User: How can an antibody grip a surface that mixes greasy side chains with charged and polar groups? The target is a DUF4019 domain-containing protein from Rhodobacterales.

Target: MRATLYSIVLFTLAALPLRAQETDSVFPGYAAYAHFVDQHISTRDFTEVILRLGGRDEYTKEEIASLQRQFDGIWSVNFQNGTVFNRQDLGGGVSQEARMYWTGKSYCYFYALLHQRENDLVVINFALNSNSTPIMDRF

Starting Fv: VH: QVQLVQSGAEVKKPGASVKVSCKAFGYTWDLDLMHWVRQAPGQGLEWVGWINLHSGNTNYAQKFQGRVTMTRDTSISTAYMELSRLRSDDTAVYYCARLSVPLSGYTIWGQGTMVTVSS VL: DIQMTQSPSSVSASVGDRVTIACRASESVYNQLNWYQQRPGKAPQLLIYAASILQSGVPSRFSGSGSGTDFTLTINSLQPEDFATYYCQQGFDLPLTFGGGTKLEIK

Predicted complex (target, then binder):
């Protein structure tokens, strides 16, 4: 299932085998995942966020380019600030979190559903949105 | 929550200009792009362009390039669309709207502003 | 520009009917397709986004399907409040473009 990255939750089923990109959606741990998200969202490198978090088999190059252009229209400068503003433990090693990144009144919201496994962290699902409502509704 | 309220109806002669305002009320930090869409009487919807309310950057449909100017005043939460060198086929209802493109589950429309161009 | 073609341009139907409206894009818009309802004298309201996802508060009798170039809006068990004009709109590329509309009238 595909969902818009603009105003709706992007659902990517993590843990599906990806033939060419077997490390997609999988990180050594939370710190590596968090650094990746902070780095690439703050610099508006949404192409890398989508591809790394499991979008390589979900989106064509043309789709990714379209999304990046539209995000550049919405967010015209890099984000100088960022934080985790909600986090919930769902049990069984599963958690969800919301992040926001901003400069002035320009905000980018990020959601992730995470599964901490014995030796790694899986991003089961993620979303990007310029609107807070679809992100807040997950909680 | 967020509400978009537009200026009143306008009657103009060919060759004149019109400036329509769109004021946002409520929690407006979620508004990034303000779109303008028009609808001629009995006709469908036509995209005019957008303005980014934070940066002031604009993107206009080619049909309107050179005749439309979109601006905003962030101090009063108001966007404007000005259309110049009016023709009778510019007669339409003009809407401001938050359209979360490409795939949006969150939209807000102004009530529309009727612009009539007649000699 | 991506042209959006809707069919039929009008439909006459009775309460309780199932109605299907088609929308075709001149090139692939993937799943970046929205459906709007417009009642007379009112601004359009979003029904469906991402081709198939219902907007919050929209009755479940509305559904959307399709991807690429061919899309369908279906209304199951038509209600009196559903008599309106329906528009598809692609969000894949600028300029944003709308279908010509389908007017749904009571029989």
């Amino acid at each position: 299932m595909r969902a818009t990255l603009y105003s709706i939750v992007l659902f990517t089923l993590a843990a599906l085998p990806l033939r060419a990109q077997e490390t997609d959606s999988v990180f050594p741990g939370y710190a590596a995942y968090a650094h990746f998200v902070d780095q690439h969202i703050s610099t508006r490198d949404f192409t890398e966020v989508i591809l790394r978090l499991g979008g390589r088999d979900e989106y064509t190059k043309e789709e990714i380019a379209s999304l990046q252009r539209q995000f550049d229209g919405i967010w015209s400068v890099n984000f100088q600030n960022g934080t985790v503003f909600n986090r919930q433990d769902l049990g069984g090693g599963v958690s969800q979190e919301a992040r926001m990144y901003w400069t002035g009144k320009s905000y980018c919201y990020f959601y992730a559903l995470l599964h901490q496994r014995e030796n790694d962290l899986v991003v089961i699902n993620f979303a990007l949105n310029s609107n807070s409502t679809p992100i807040m509704d997950r909680f | 929550q967020v509400q978009l309220v537009q200026s009143g109806a306008e009657v103009k002669k060919p060759g004149a200009s019109v400036k329509v305002s769109c004021k946002a009320f409520g929690y407006t930090w979620d508004l990034d792009l303000m779109h303008w869409v028009r609808q001629a009487p009995g006709q469908g919807l036509e995209w005019v362009g957008w303005i980014n309310l934070h940066s002031g950057n604009t993107n206009y449909a080619q049909k309107f390039q050179g005749r439309v100017t979109m601006t905003r005043d962030t101090s009063i939460s108001t966007a404007y669309m000005e259309l110049s060198r009016l023709r009778s086929d510019d007669t339409a209802v003009y809407y401001c709207a938050r359209l979360s493109v490409p795939l949006s589950g969150y939209t807000i429309w102004g009530q529309g502003t009727m612009v009539t161009v007649s000699s | 520009d991506i042209q959006m073609t809707q069919s039929p341009s009008s439909v006459s139907a009775s309460v309780g009917d199932r109605v299907t409206i088609a929308c075709r894009a001149s090139e692939s818009v993937y799943n970046q397709l929205n459906w709007y309802q417009q009642r007379p004298g009112k601004a359009p309201q979003l029904l469906i986004y991402a081709a198939s996802i219902l907007q919050s508060g929209v009755p479940s009798r509305f559904s959307g399907s399709g991807s690429g170039t061919d899309f369908t809006l279906t209304i199951n068990s038509l209600q009196p409040e559903d008599f309106a004009t329906y528009y598809c709109q692609q969000g894949f590329d600028l300029p944003l473009t709308f279908g010509g509309g389908t007017k749904l009238e009571i029989k």

Model: It has to cover nonpolar surface while giving partners to the polar groups it takes out of water. Every structure and binding outcome here is computed rather than measured. Binder residues carry VH or VL, and numbering is sequential along each chain. Each step is compared with the template, the best design so far.

User: Does VH N52I favour binding or disfavour it?

Model: Disfavours it, by prediction. VH N52 hydrogen-bonds to the backbone of target G73 and I74, and the variant has no reliable placement. Isoleucine's side chain cannot make such bonds, which probably explains the loss. The starting design remains the template.

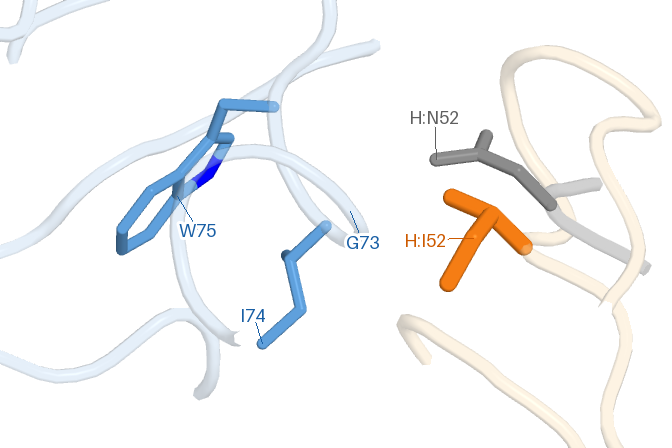
VH N52I beside target G73, I74 and W75, with the old side chain gray, the new one orange and target residues blue. The close-ups each come from a single predicted structure, whose polar contacts are dashed; a bond that most other predictions lack is treated as absent in the text.

User: How does VH D30L + P102W look for binding?

Model: Poor; predicted binding deteriorates, and neither change stays. VH D30 hydrogen-bonds to target S132, while VH P102 rests against target L67 and Q70. The variant's contacts are uncertain. A lost polar bond, crowding by tryptophan, or both could be responsible.

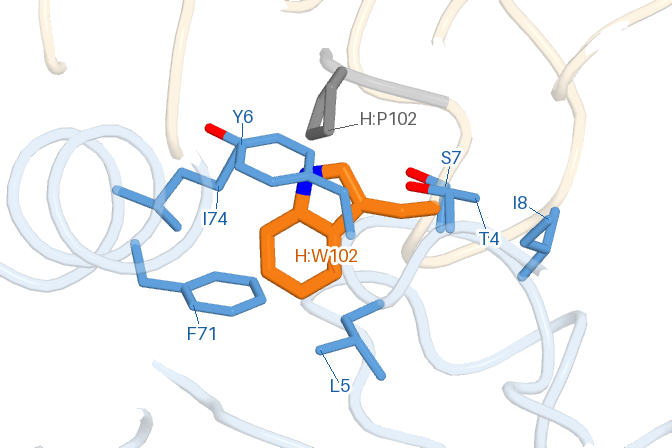
VH P102W laid onto the template's pose, with target residues including I8, F71 and I74.

User: Evaluate the effect of VH D32P on affinity.

Model: Predicted affinity decreases, so the template stands. VH D32 touches target I74 and hydrogen-bonds to S130, and no dependable complex emerges with proline. Giving up that bond may be costly in this template.

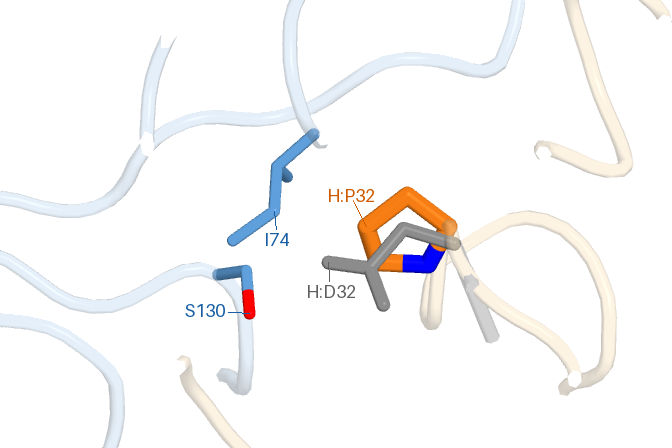
VH D32P laid onto the template's pose near target I74 and S130.

User: Does VH L103T favour binding or disfavour it?

Model: Disfavours it in the model, so leucine stays. VH L103, in CDR-H3, only grazes target I8, and the variant cannot be placed with confidence. So faint a contact does not explain the loss.

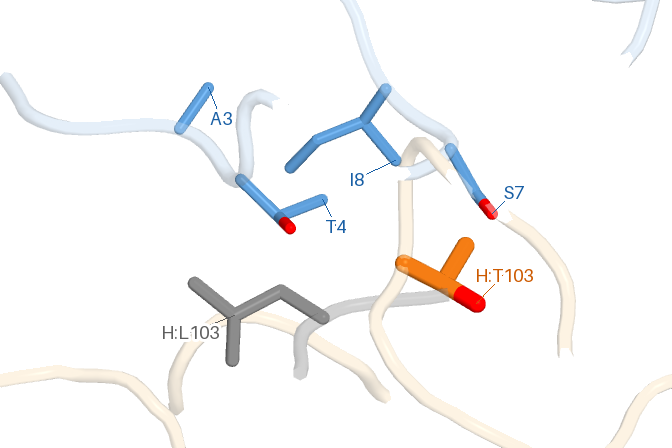
VH L103T overlaid on the template's pose, with target A3, T4, S7 and I8.

User: How does VL Y30F look for binding?

Model: Poor; modelled binding weakens, and tyrosine stays. VL Y30 lies against target T60 and E63, while the variant's position is unresolved. Only a hydroxyl is removed, suggesting that it suits these polar neighbours.

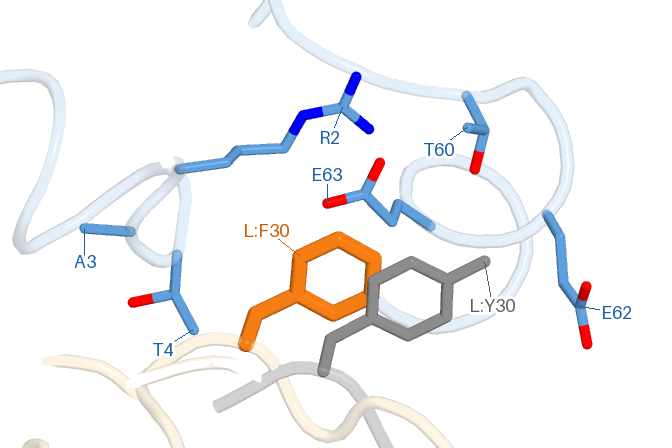
VL Y30F with target residues including T60, E62 and E63.

User: Evaluate the effect of VL F92K on affinity.

Model: Computed affinity decreases, and the change is dropped. VL F92 leans on target E62 and S66, and its backbone hydrogen-bonds to S66 and Q70. Lysine yields no trustworthy arrangement despite the nearby acid, so the ring's shape may matter more than a complementary charge.

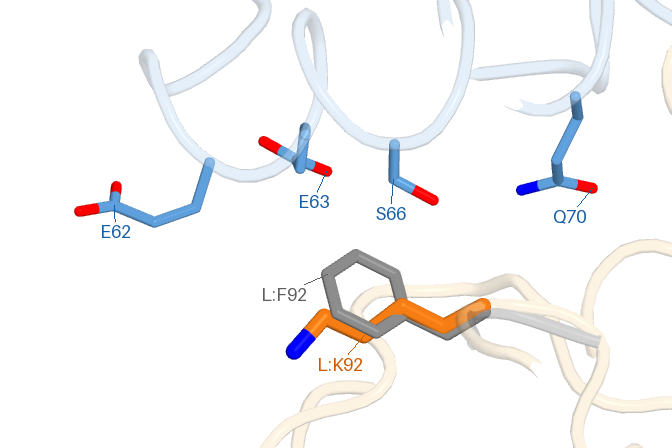
VL F92K laid onto the template's pose beside target E62, E63, S66 and Q70.

User: Does VL A50E favour binding or disfavour it?

Model: It is predicted to disfavour it, so alanine stays. VL A50, in CDR-L2, just brushes target I8, and where glutamate would sit is unclear. Added bulk and charge may be unwelcome, but the contacts say little.

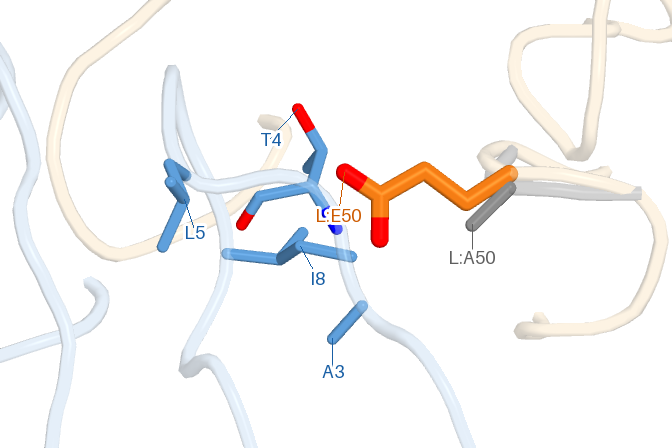
VL A50E overlaid on the template's pose, with target A3, T4, L5 and I8.

User: How does VH D30K + D32E look for binding?

Model: Poor; expected binding deteriorates, and the template holds. These CDR-H1 aspartates hydrogen-bond to target S132 and S130 respectively, and the variant has no convincing bound position. Reversing one charge or lengthening the other acid could disturb those bonds, but the effects cannot be separated.

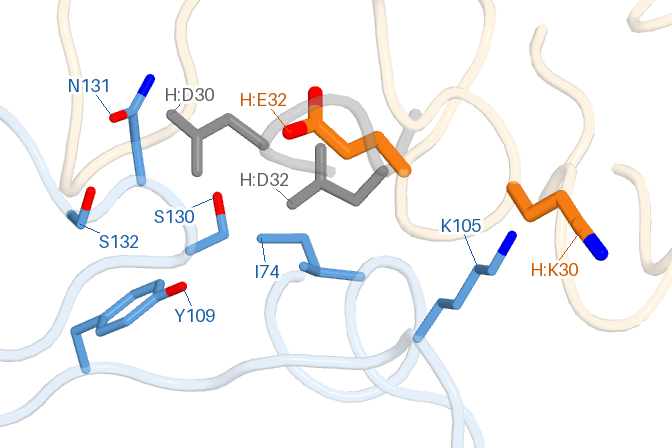
VH D30K + D32E with target residues including I74, K105, S130 and S132.

User: Evaluate the effect of VL Q32F on affinity.

Model: Predicted affinity increases greatly. VL Q32 hydrogen-bonds to target Q70, whereas phenylalanine settles against E63 and L67. Covering the leucine and the glutamate's carbon chain seems worth more than that bond. Elsewhere, VH R98 gains a hydrogen bond to the backbone of target S130, and VH V101 meets target F71 and N129. This variant becomes the template.

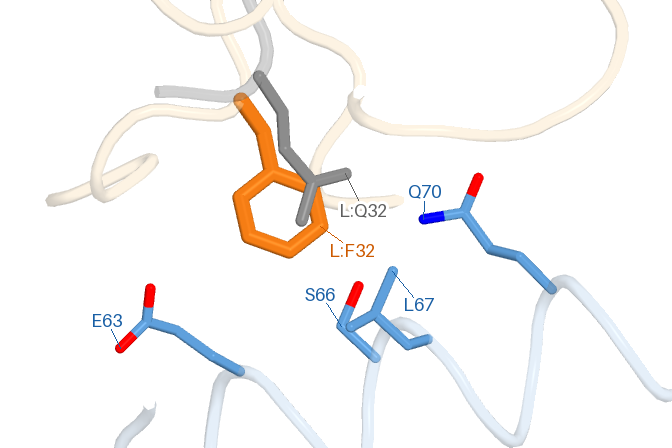
VL Q32F beside target E63, S66, L67 and Q70.

User: Does VL I53Y favour binding or disfavour it?

Model: Neither, it seems from the prediction. VL I53 has no consistent target contact, and tyrosine only skims target L10. VH W29 also picks up contact with target K105, without evident benefit. The template keeps isoleucine.

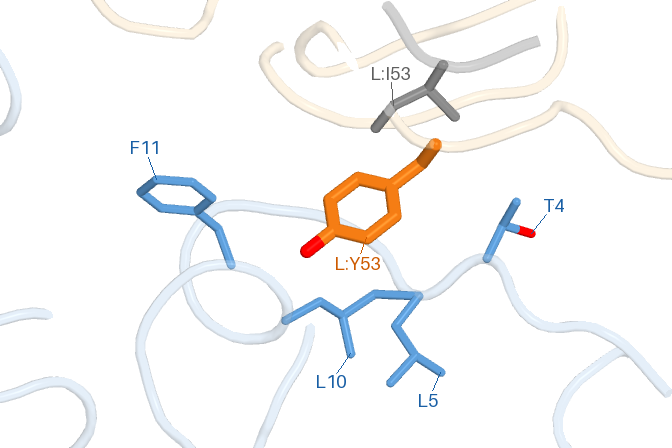
VL I53Y with target T4, L5, L10 and F11.

User: How does VH Y106S + VL D93L look for binding?

Model: Very poor; predicted binding deteriorates sharply, and both changes are discarded. In this template, VH Y106 covers target T133 and P134, while VL D93 lightly touches target R69. The variant's geometry is unreliable. Losing the ring's broad surface could hurt, as could removing an acid near arginine.

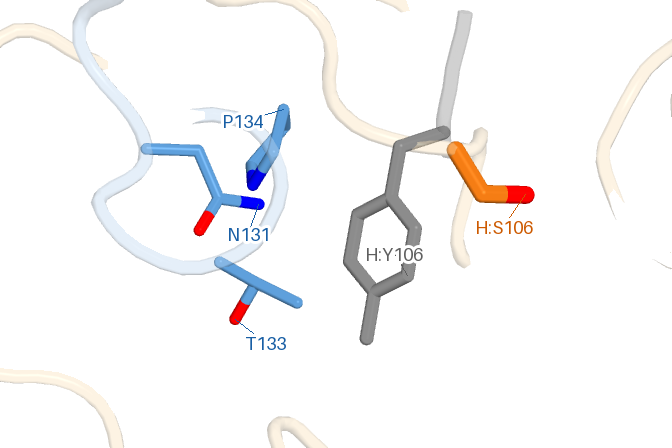
VH Y106S laid onto the template's pose near target N131, T133 and P134.

User: Evaluate the effect of VH L31F + S104T on affinity.

Model: Modelled affinity increases, and both changes enter the template. VH L31 has no lasting contact, but phenylalanine reaches target K105. VH S104 hydrogen-bonds to target N129, whereas threonine only brushes L128 and N129. A ring against lysine's long carbon chain plausibly helps, though neither change is tested alone.

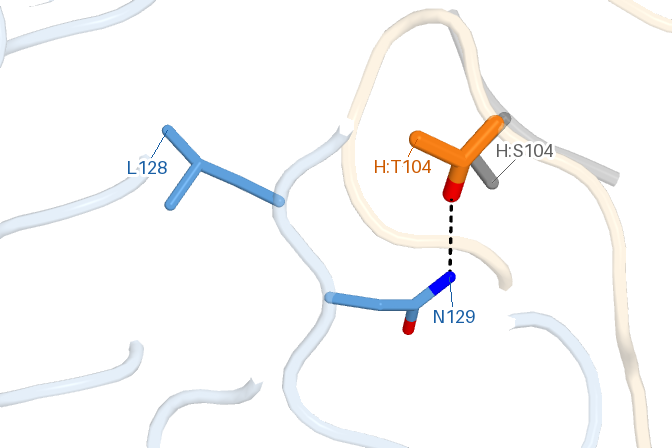
VH S104T beside target L128 and N129.

User: Does VH W50H favour binding or disfavour it?

Model: Disfavours it, by prediction, so tryptophan stays. VH W50 lies over target G73, and histidine keeps no regular contact. Glycine leaves the helix backbone exposed, and the smaller ring probably cannot reach it.

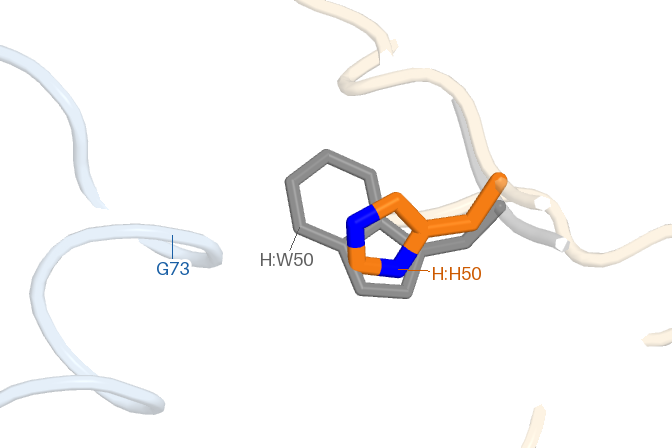
VH W50H beside target G73.

User: How does VH D32P look for binding on the current template?

Model: Promising: predicted binding improves, and proline is carried forward. VH D32 touches and hydrogen-bonds to target S130, while proline nestles against I74 and S130. VH D30 now bonds through its backbone to target S130 and also bonds to the backbone of S132. VH F31 gains target N131, though VH H54 loses target S106. The same change hurts the starting design, so proline's rigidity may help only alongside the intervening changes.

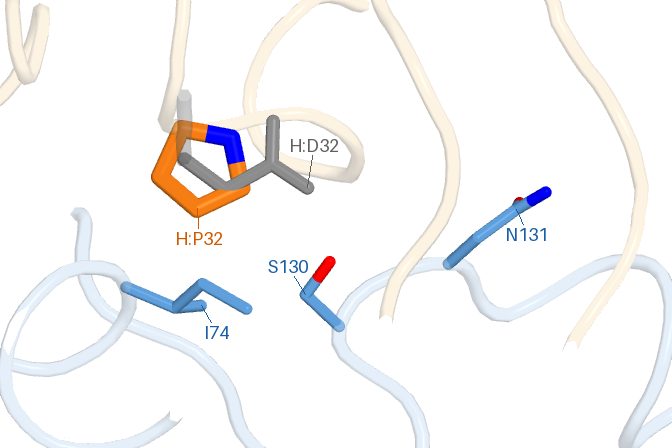
VH D32P with target I74, S130 and N131.

User: Evaluate the effect of VH W29F on affinity.

Model: No discernible effect on computed affinity. Both rings sit against target K105 and Y107, so the smaller one appears sufficient. The template keeps tryptophan.

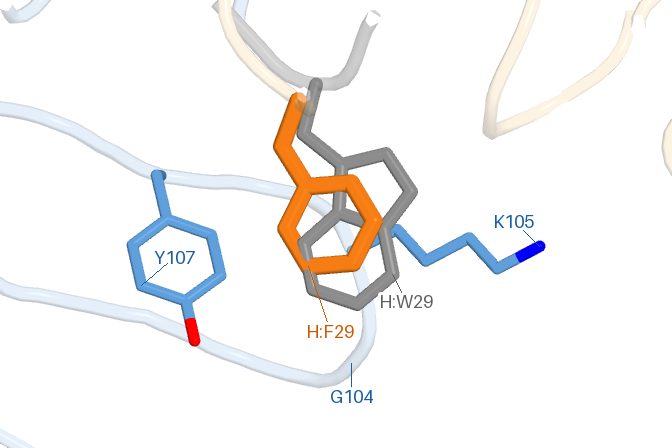
VH W29F beside target G104, K105 and Y107.

User: Which design is best overall?

Model: The one carrying VH L31F + D32P + S104T and VL Q32F, which is predicted to bind far better than the start, with a confidently modelled interface.

Final Fv: VH: QVQLVQSGAEVKKPGASVKVSCKAFGYTWDFPLMHWVRQAPGQGLEWVGWINLHSGNTNYAQKFQGRVTMTRDTSISTAYMELSRLRSDDTAVYYCARLSVPLTGYTIWGQGTMVTVSS VL: DIQMTQSPSSVSASVGDRVTIACRASESVYNFLNWYQQRPGKAPQLLIYAASILQSGVPSRFSGSGSGTDFTLTINSLQPEDFATYYCQQGFDLPLTFGGGTKLEIK

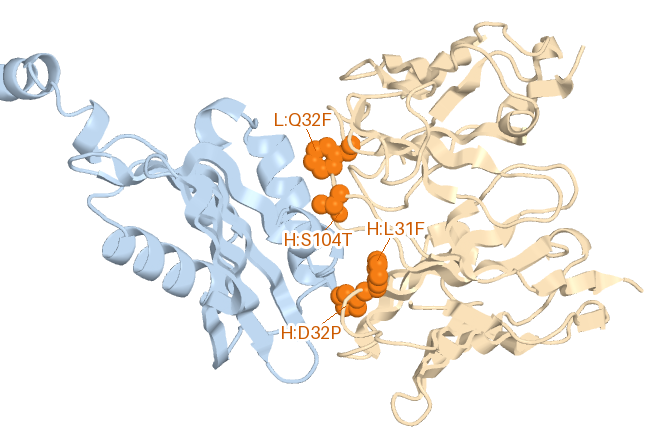
The final complex, with the target pale blue, the binder pale orange and side chains that differ from the start as orange spheres.

User: What does this target want from a binder?

Model: The predictions favour aromatic rings along the target's E62 to Q70 helix: VL Y30, VL F92 and VL F32, which brings the largest gain. VH P102, V101 and L33 add nonpolar cover around target L67, F71 and I74, and target G73 suits the large ring of VH W50.

The modelled polar anchors include VH N52 on the backbone of target G73 and I74, VH D30 at target S130 to S132, the VL G91 and F92 backbones at target Q70, and VL D93 in a salt bridge with target R69. VH Y106 covers target T133 and P134 and hydrogen-bonds to D137. VH position 29 accepts tryptophan or phenylalanine, VH F31 and T104 are favoured as a pair, and VH P32 depends on its context.

The predictions argue against removing the VH N52 amide or the VL Y30 hydroxyl, shrinking VH W50 or L103, and putting lysine at VL position 92 or glutamate at VL position 50.